Engineer: The target is a phosphoesterase from Colwellia hornerae, possibly just one domain of it.

Target sequence: MPKMKLAIYSDLHCEFETWAPPLQASHADVVILAGDIHIGTKGLIWARAHFKQPIIYVPGNHEYYRNNYQKLNKQLKEKANELNIHLLMDNSIIIDDVLFVGATLWTDFKLYDTQYNSQLAAQFDMSDYKSIRYNQGGKYRKLTPPDTTRMHIQSLQFIKTELIEKAHSKSVVITHHAPSKKSIPIGYEMSELSPAYASNLEQDIIEMKHYPMLWVHGL

Starting minibinder, 64 residues: MPTPPPLVDDDDDDDEPDLEVQLLDEDGNPLPGVEPVRVRPPAPRLLSLSGAGSRGVAEVTIRQ

Folding the sequences together gives this model.
């Protein structure tokens, strides 16, 4: 009959205005941060400054703003190890017999079955593809929607495989981007950019041999 | 965020949810008019923290 309490936060955006959790947050057994906490490694620093318990951290898209994707991934891993934070970038951890699987996830841009046009709209209109640098073959360029589509495919495959290989009765998936059309806010169903925030993965989820009890996402 | 209704029933276990989800405001208080979601696995549950421009805050209880 033991219980595990999770305190879950996302989209705190401390790069715009700092925020402190309520005192009741200290009663949680595990803290989960589902992305867009702060820019760069500052979200990890913020997290350990406010919480003493085990922390699970999944980066969002805003962590990468004004950074190089590959360099920041290395810095995030190093800082998380230094601060004893469980950074879940296509990775997992078991805490008290609960499996946690995490990835930013991104999207496949297929929410409305218009992948090519949705990638073009995102390329022109979203800061993700203006403010994040990327290394390809020794050359610097900006991150592109095809890059994040490939990352999505890799992360989804990791999630599926990890749930099967670890075969836990209690499992939680944490992503930043949304896995379902149902997560699109009312009034945004007509937005041409919604495919950059959500993917339609419900069929993939129900077909998993070992599907999660809970899927948490931000944005 | 819309939440599915809680599932209720069969044996003793029907009154004891394996998962309880509570959306909160930034001060840690329950959001007005948003009821906690109580779920029995194995049905997967989606917890969306995306709101119209607000910080996502929730508390989840997992019974083991």
């Amino acid at each position: 009959m033991p219980k595990m309490k999770l305190a879950i936060y996302s989209d705190l955006h401390c790069e715009f205005e700092t925020w402190a959790p309520p005192l009741q947050a200290s009663h949680a057994d595990v803290v989960i941060l589902a992305g867009d906490i702060h820019i760069g490694t500052k979200g990890l620093i913020w997290a350990r400054a406010h919480f003493k318990q085990p922390i699970i951290y999944v980066p969002g898209n805003h962590e990468y703003y004004r950074n190089n994707y590959q360099k920041l991934n290395k810095q995030l891993k190093e800082k998380a190890n230094e601060l004893n934070i469980h950074l879940l970038m296509d990775n997992s951890i078991i805490i008290d017999d609960v499996l946690f699987v995490g990835a930013t996830l991104w999207t496949d841009f297929k929410l409305y079955d218009t992948q090519y046009n949705s990638q073009l709209a995102a390329q022109f209109d979203m800061s993700d593809y203006k403010s994040i640098r990327y290394n390809q073959g020794g050359k610097y360029r900006k991150l592109t929607p095809p890059d994040t589509t490939r990352m999505h495919i890799q992360s989804l495959q990791f999630i599926k495989t990890e749930l099967i290989e670890k075969a836990h009765s209690k499992s939680v998936v944490i992503t930043h981007h949304a896995p379902s059309k149902k997560s699109i806010p009312i009034g945004y169903e007509m937005s041409e950019l919604s495919p950059a925030y959500a993917s339609n993965l419900e069929q993939d989820i129900i077909e998993m041999k070992h599907y999660p009890m809970l899927w948490v996402h931000g944005l | 965020m819309p939440t599915p209704p809680p599932l209720v029933d069969d044996d003793d276990d029907d009154d004891e949810p394996d998962l309880e989800v509570q959306l909160l405001d930034e001060d840690g208080n329950p959001l007005p008019g948003v009821e906690p979601v109580r779920v029995r696995p194995p049905a997967p549950r989606l917890l969306s923290l995306s709101g119209a421009g607000s910080r996502g805050v929730a508390e989840v209880t997992i019974r083991q």

Where is the site?

Analyst: It centres on two target strands, Lys3 to Ser10 and Leu214 to His217, with nearby loops and helices. The binder runs a strand along each, joined by backbone hydrogen bonds. All structures and outcomes here are computed predictions, untested by experiment.

Engineer: Each step is compared with the incumbent, the best design so far. What happens with binder Arg55 to Phe, in a loop?

Analyst: Predicted affinity holds level, so the starting design stays. Arg55 hydrogen bonds to the backbone of target Leu12 and Glu17 and rests against Leu12 and Trp19. Phe gives up the bonds but keeps those resting contacts and adds Asp11. Its broad ring may make up the loss.

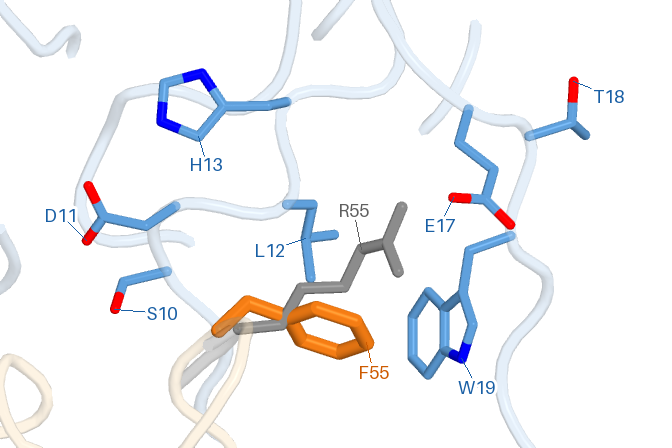
Arg55 to Phe near target Leu12, Glu17 and Trp19, with the old side chain gray, the new one orange and target residues blue. The close-ups each come from a single predicted structure, whose polar contacts are dashed; only those that persist from model to model count as bonds in the text.

Engineer: And Val60 to Ile, in a binder strand?

Analyst: It is predicted to bind worse. Val60 pairs its backbone with target Leu6 and nestles among Leu6, Ile8 and Leu214. The variant cannot be placed reliably, so crowding by the extra carbon is only a guess.

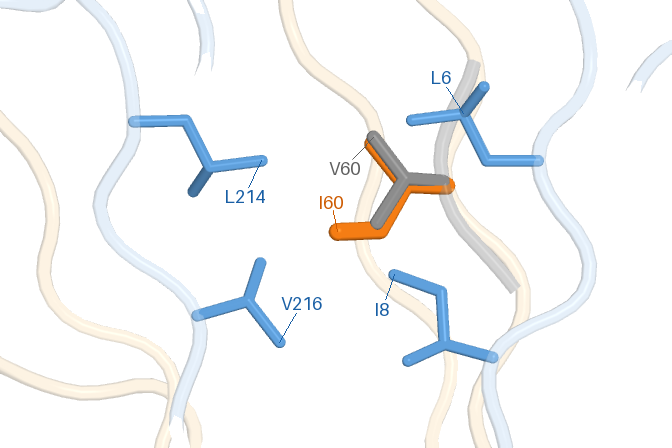
Val60 to Ile beside target Leu6, Ile8 and Leu214.

Engineer: What about Leu47 to Ser, in the other pairing strand?

Analyst: Predicted affinity falls. Leu47 makes backbone hydrogen bonds with target Trp215 and His217 while its side chain covers Val216. The variant's position is uncertain, but small, polar Ser would probably leave that greasy surface exposed.

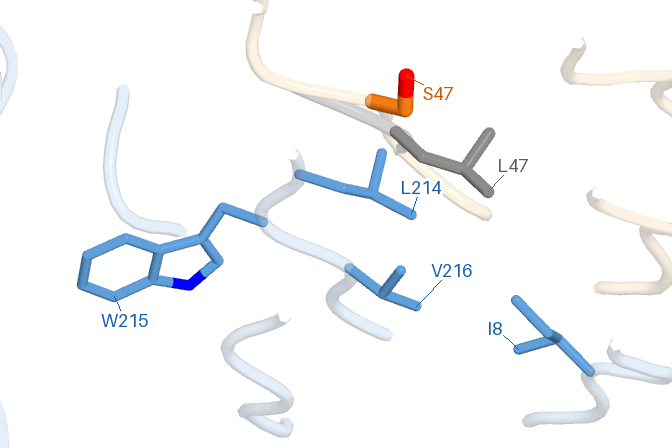
Leu47 to Ser beside target Trp215 and Val216.

Engineer: Suppose Leu47 to Ser comes with Leu49 to Arg.

Analyst: The pair is predicted to weaken binding greatly. Binder Leu49 lies against target Ile8, Ser10 and Val216. No dependable structure emerges, but the drop exceeds that for Ser47 alone, suggesting that a charge suits this largely nonpolar patch poorly.

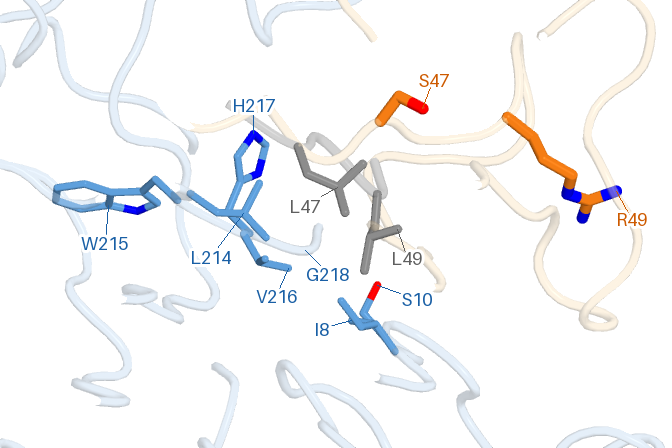
Leu47 to Ser and Leu49 to Arg, laid onto the earlier pose, near target Ile8, Ser10 and Val216.

Engineer: How does Gly28 to Pro fare, in a binder loop?

Analyst: Predicted affinity drops. Gly28 only grazes target Pro22, and the variant has no trustworthy placement, so contacts explain little. Proline may forbid a backbone shape that glycine allows.

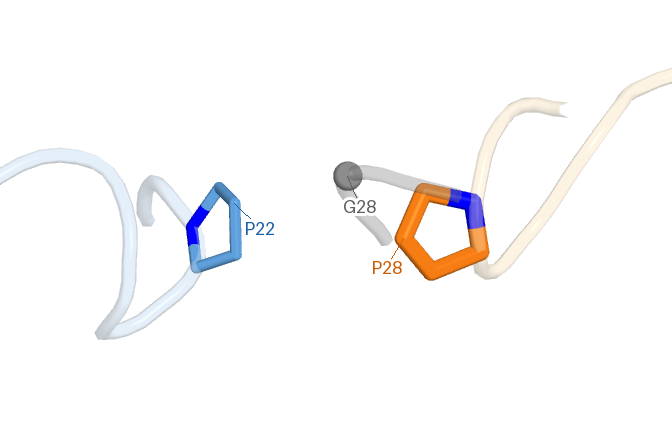
Gly28 to Pro, laid onto the earlier pose, near target Pro22.

Engineer: What does Arg55 to Glu do?

Analyst: It is predicted to bind worse. The hydrogen bonds and the contact with target Trp19 go, and Glu merely brushes Ser10 and Leu12. Unlike Phe, it seems to offer no compensating surface, and target Asp11 and Glu17 may repel it.

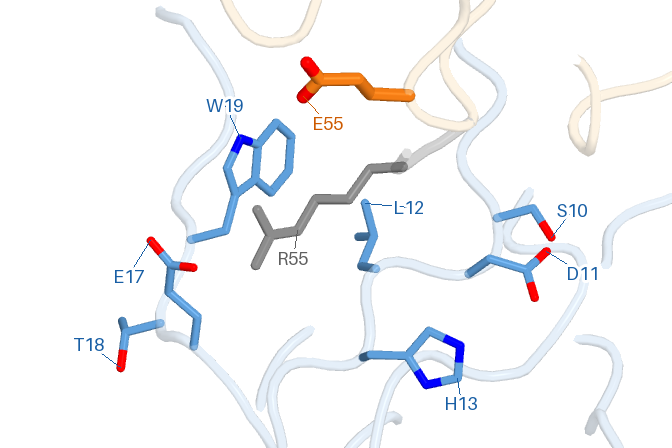
Arg55 to Glu near target Asp11, Leu12, Glu17 and Trp19.

Engineer: And Ser50 to Ala, in the binder loop after Leu49?

Analyst: Predicted affinity rises, making this the incumbent. Both residues touch target Leu219, and binder Val57 now reaches target Trp19. Ser shows no hydrogen bond to the target, so shedding its hydroxyl beside a leucine may be favorable.

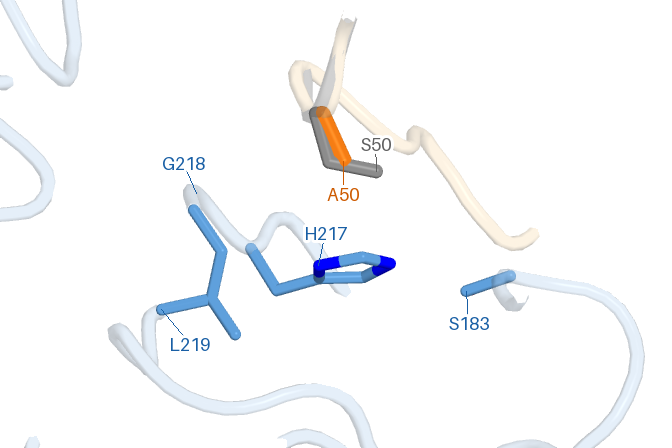
Ser50 to Ala beside target Gly218 and Leu219.

Engineer: From there, what about Ala50 to His with Arg55 to Leu?

Analyst: Together they are predicted to weaken binding. His50 keeps target Leu219 and hydrogen bonds to the Ser183 backbone. Leu55 still meets target Leu12 and Trp19 but lacks arginine's hydrogen bonds, and binder Val57 leaves Trp19. Either replacement could be responsible.

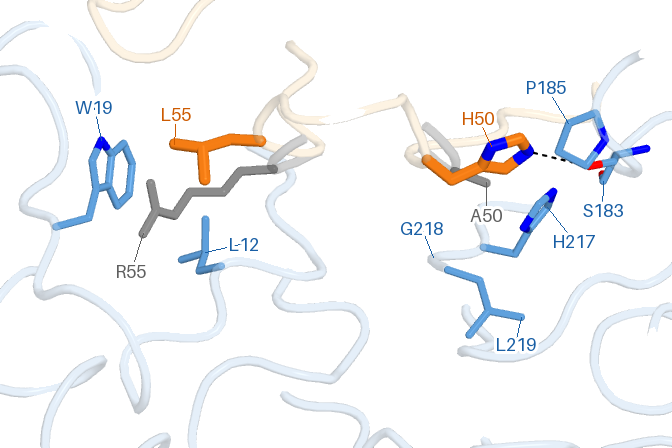
Ala50 to His and Arg55 to Leu near target Ser183, Leu219, Leu12 and Trp19.

Engineer: And Leu19 to Phe with Ala58 to Asn, both in binder strands?

Analyst: Predicted affinity falls sharply. Leu19 sits against target Met213 and Leu214, and Ala58 pairs its backbone with target Ile8. The variant's placement is unreliable. Either larger side chain might disturb the strand pairing.

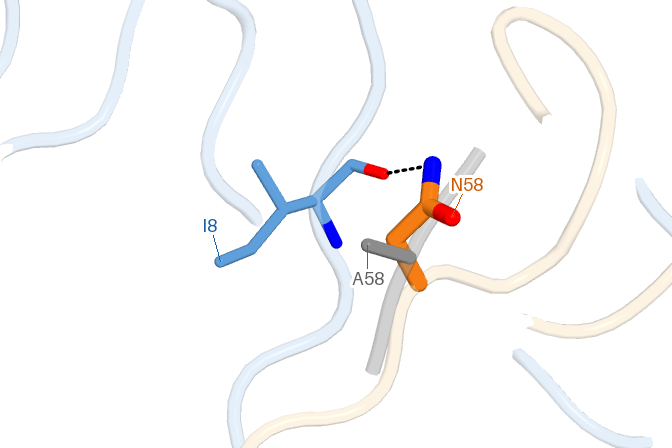
Ala58 to Asn beside target Ile8.

Engineer: What comes of Pro5 to Ile, near the binder's N-terminus?

Analyst: Predicted affinity is essentially unchanged, and the incumbent stays. Pro5 has no lasting target contact, whereas Ile reaches Lys182. That gain may be offset as binder Arg45 loses target Leu214 and binder Val57 loses Trp19.

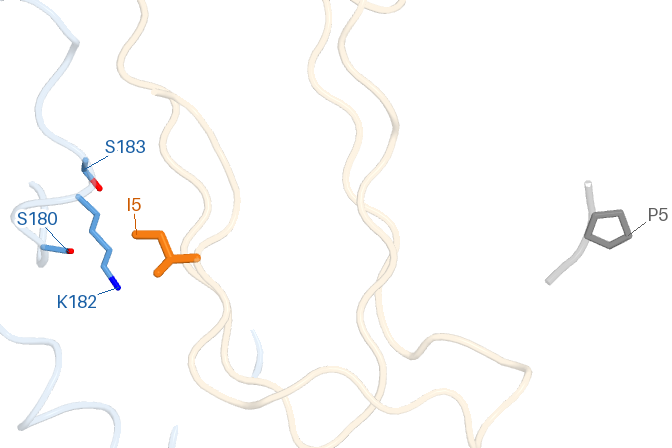
Pro5 to Ile near target Lys182 and Ser183, with the old binder laid onto the new pose.

Engineer: What if Pro5 to Ile joins Pro44 to Leu and Val60 to Ala?

Analyst: This is predicted to bind far better, and all three enter the incumbent. Pro44 touches target Tyr211, while Leu44 spreads across Tyr211, Pro212, Met213 and Leu214. Ala60 keeps its backbone pairing with target Leu6 but withdraws from Ile8 and Leu214. Ile5 meets target Lys182 and Ser183, and binder Leu7 and Val8 gain target Glu202 and Tyr211 respectively.

Perhaps Leu44 fills space near Leu214 that the smaller Ala60 frees. Ile5 alone makes no difference, but the contributions here cannot be separated.

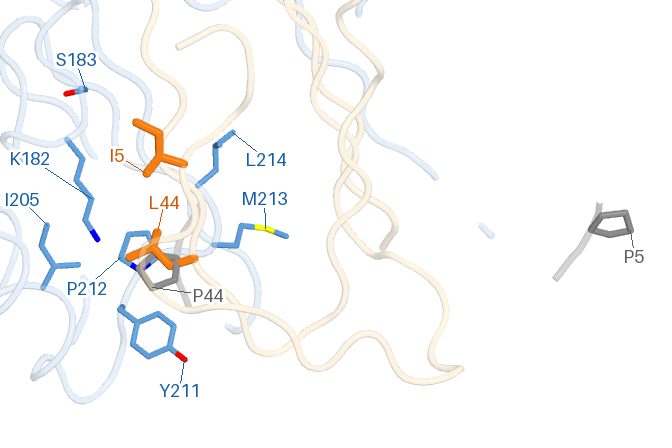
Pro44 to Leu and Pro5 to Ile near target Tyr211, Leu214, Lys182 and Ser183.

Engineer: How about Ser54 to Arg with Gln64 to Arg, at the binder's C-terminus?

Analyst: Predicted affinity declines. Ser54 hardly reaches target Asp11, while Arg54 forms a salt bridge with Glu17. Arg64 retains glutamine's bonds to the backbone of target Pro2 and Asp96 and adds a salt bridge with Asp96. Binder Ile5 loses Ser183, but the contacts do not really explain the decline. Exposed salt bridges often gain little, since water competes for the charges.

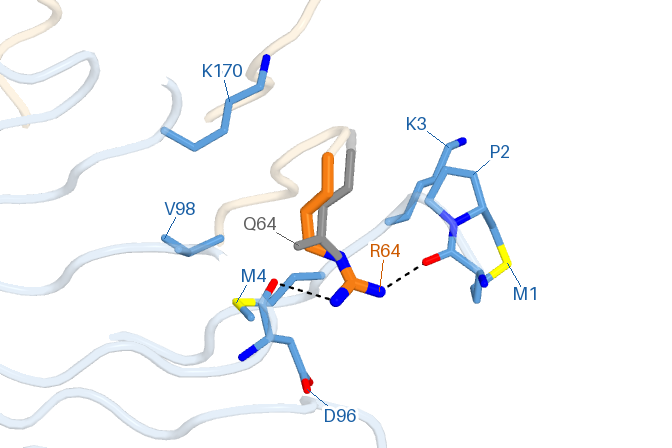
Gln64 to Arg near target Pro2, Met4, Asp96 and Val98.

Engineer: And Leu44 to Phe with Ala50 to Val?

Analyst: The combination is predicted to bind worse. Phe44 trades target Met213 and Leu214 for Ile205 and Trp215. Val50 presses on Pro185 and Leu219, which Ala only skims in the incumbent. Binder Ile5 and Leu7 lose their hold on the target, so added bulk at either position may shift the binder.

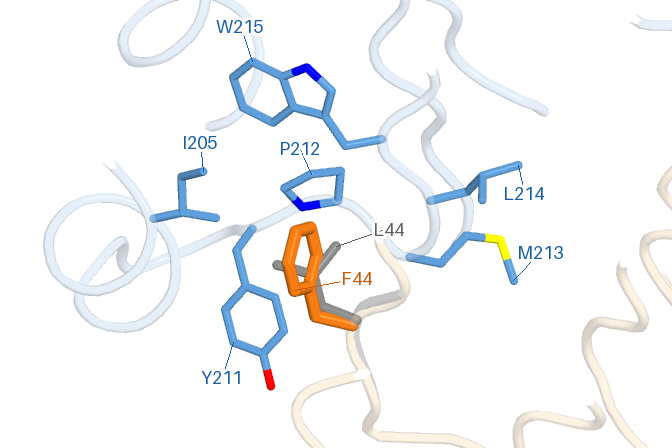
Leu44 to Phe among target Ile205, Tyr211, Leu214 and Trp215.

Engineer: What follows from Glu59 to Lys with Ile62 to Val, along one binder strand?

Analyst: They are predicted to weaken binding substantially. Residue 59 has little contact with target Leu6 either way. Val62 keeps the backbone pairing with target Met4 and touches Leu6 and Met213, but no longer reaches Val98. Binder Ile5 and Leu7 also lose their contacts. A poorly filled pocket could matter, as could the charge reversal.

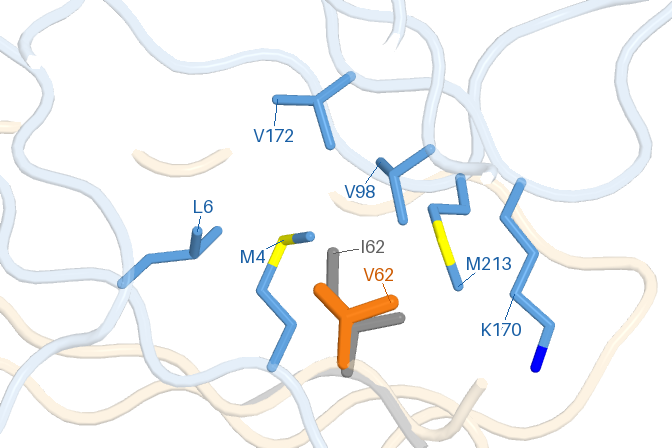
Ile62 to Val among target Leu6, Val98 and Met213.

Engineer: What about Leu47 to Met?

Analyst: Predicted affinity stays about the same, so Leu remains. Met preserves the backbone bonds to target Trp215 and His217, covers Val216 and also reaches Ile8. Set beside Ser, this suggests the position needs a sizeable nonpolar side chain, with some freedom in shape.

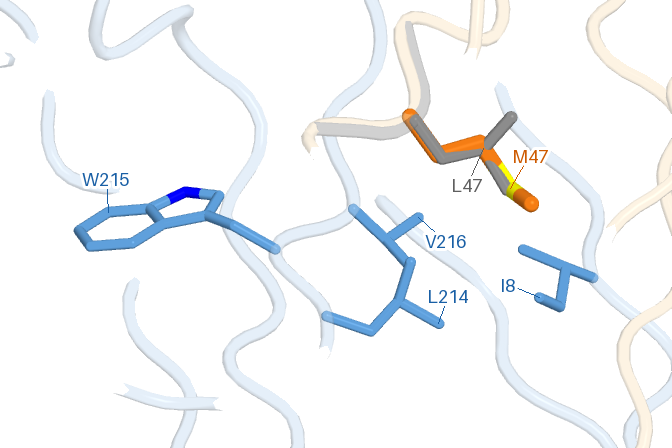
Leu47 to Met beside target Ile8 and Val216.

Engineer: And Pro4 to Leu with Gln64 to Leu?

Analyst: These are predicted to strengthen binding, and both join the incumbent. Leu64 gives up the hydrogen bond to target Asp96, keeps the backbone pairing with Pro2, and lies along Pro2, Lys3 and Met4. Leu4 just brushes target Leu214, where Pro4 has no stable contact. Nonpolar cover at the strand's end may help, though neither replacement is tested alone.

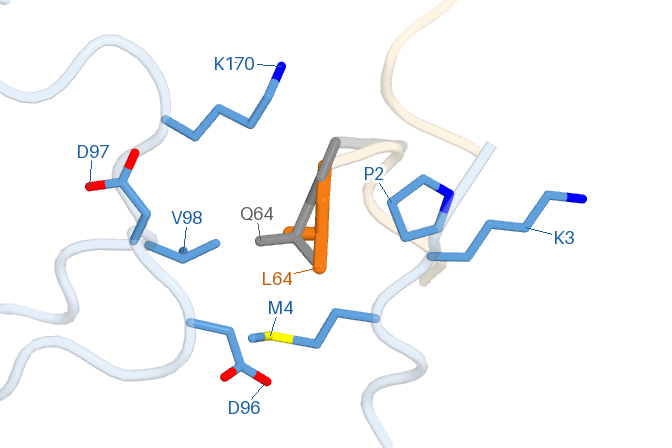
Gln64 to Leu near target Pro2, Lys3, Met4 and Asp96.

Engineer: What does Leu46 to Ala do, in a binder pairing strand?

Analyst: It leaves predicted affinity much as it is, and is not carried forward. Leu46 rests on target Pro179, Trp215 and His217, whereas Ala scarcely meets the latter two. Binder Arg45 and Ser48 lose hydrogen bonds, while binder Ile5, Pro6 and Leu19 gain contacts, which may compensate.

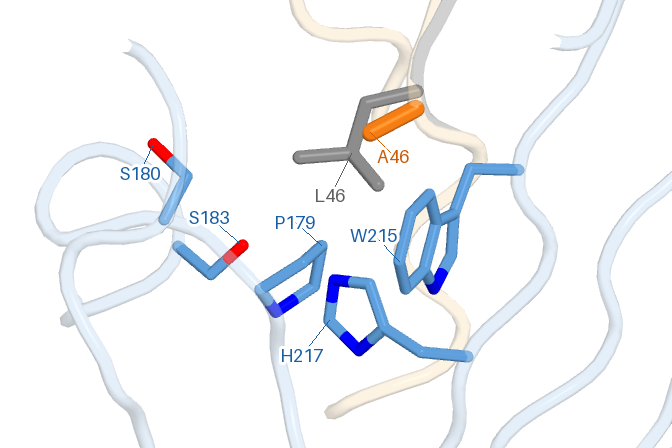
Leu46 to Ala near target Pro179, Trp215 and His217.

Engineer: Which design comes out best overall?

Analyst: The one carrying Pro4 to Leu, Pro5 to Ile, Pro44 to Leu, Ser50 to Ala, Val60 to Ala and Gln64 to Leu. It is predicted to bind far better than the start, and its interface is modelled with confidence.

Final sequence: MPTLIPLVDDDDDDDEPDLEVQLLDEDGNPLPGVEPVRVRPPALRLLSLAGAGSRGVAEATIRL

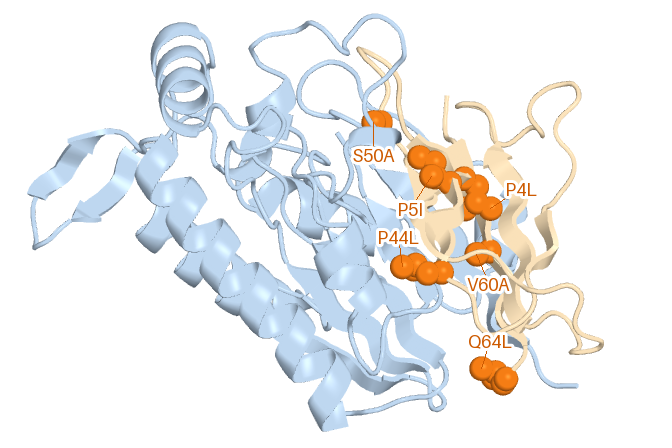
The final complex, with the target pale blue, the binder pale orange and side chains that differ from the start as orange spheres.

Engineer: So what does this target want from a binder?

Analyst: The predictions favor backbone pairing along both target strands, through binder residues 45 to 49 and 56 to 64, supported by nonpolar side chains of suitable size. That means Leu or Met at binder position 47 and Leu at 49 over target Val216, Ala at 50 beside Leu219, and Arg or Phe at 55 against Leu12 and Trp19. Leu44, Ala60 and Ile5 are favored as a group, and Leu4 and Leu64 as a pair. Ile62 seems worth keeping for its reach to target Val98, while position 46 tolerates Ala.

They disfavor Ser at 47, especially with Arg at 49, as well as Glu at 55, Ile at 60 and Pro at 28. With less certainty, since these come in pairs, they also argue against extra bulk at 19, 44, 50 or 58, Lys at 59, and arginines at 54 and 64, despite the salt bridges those form.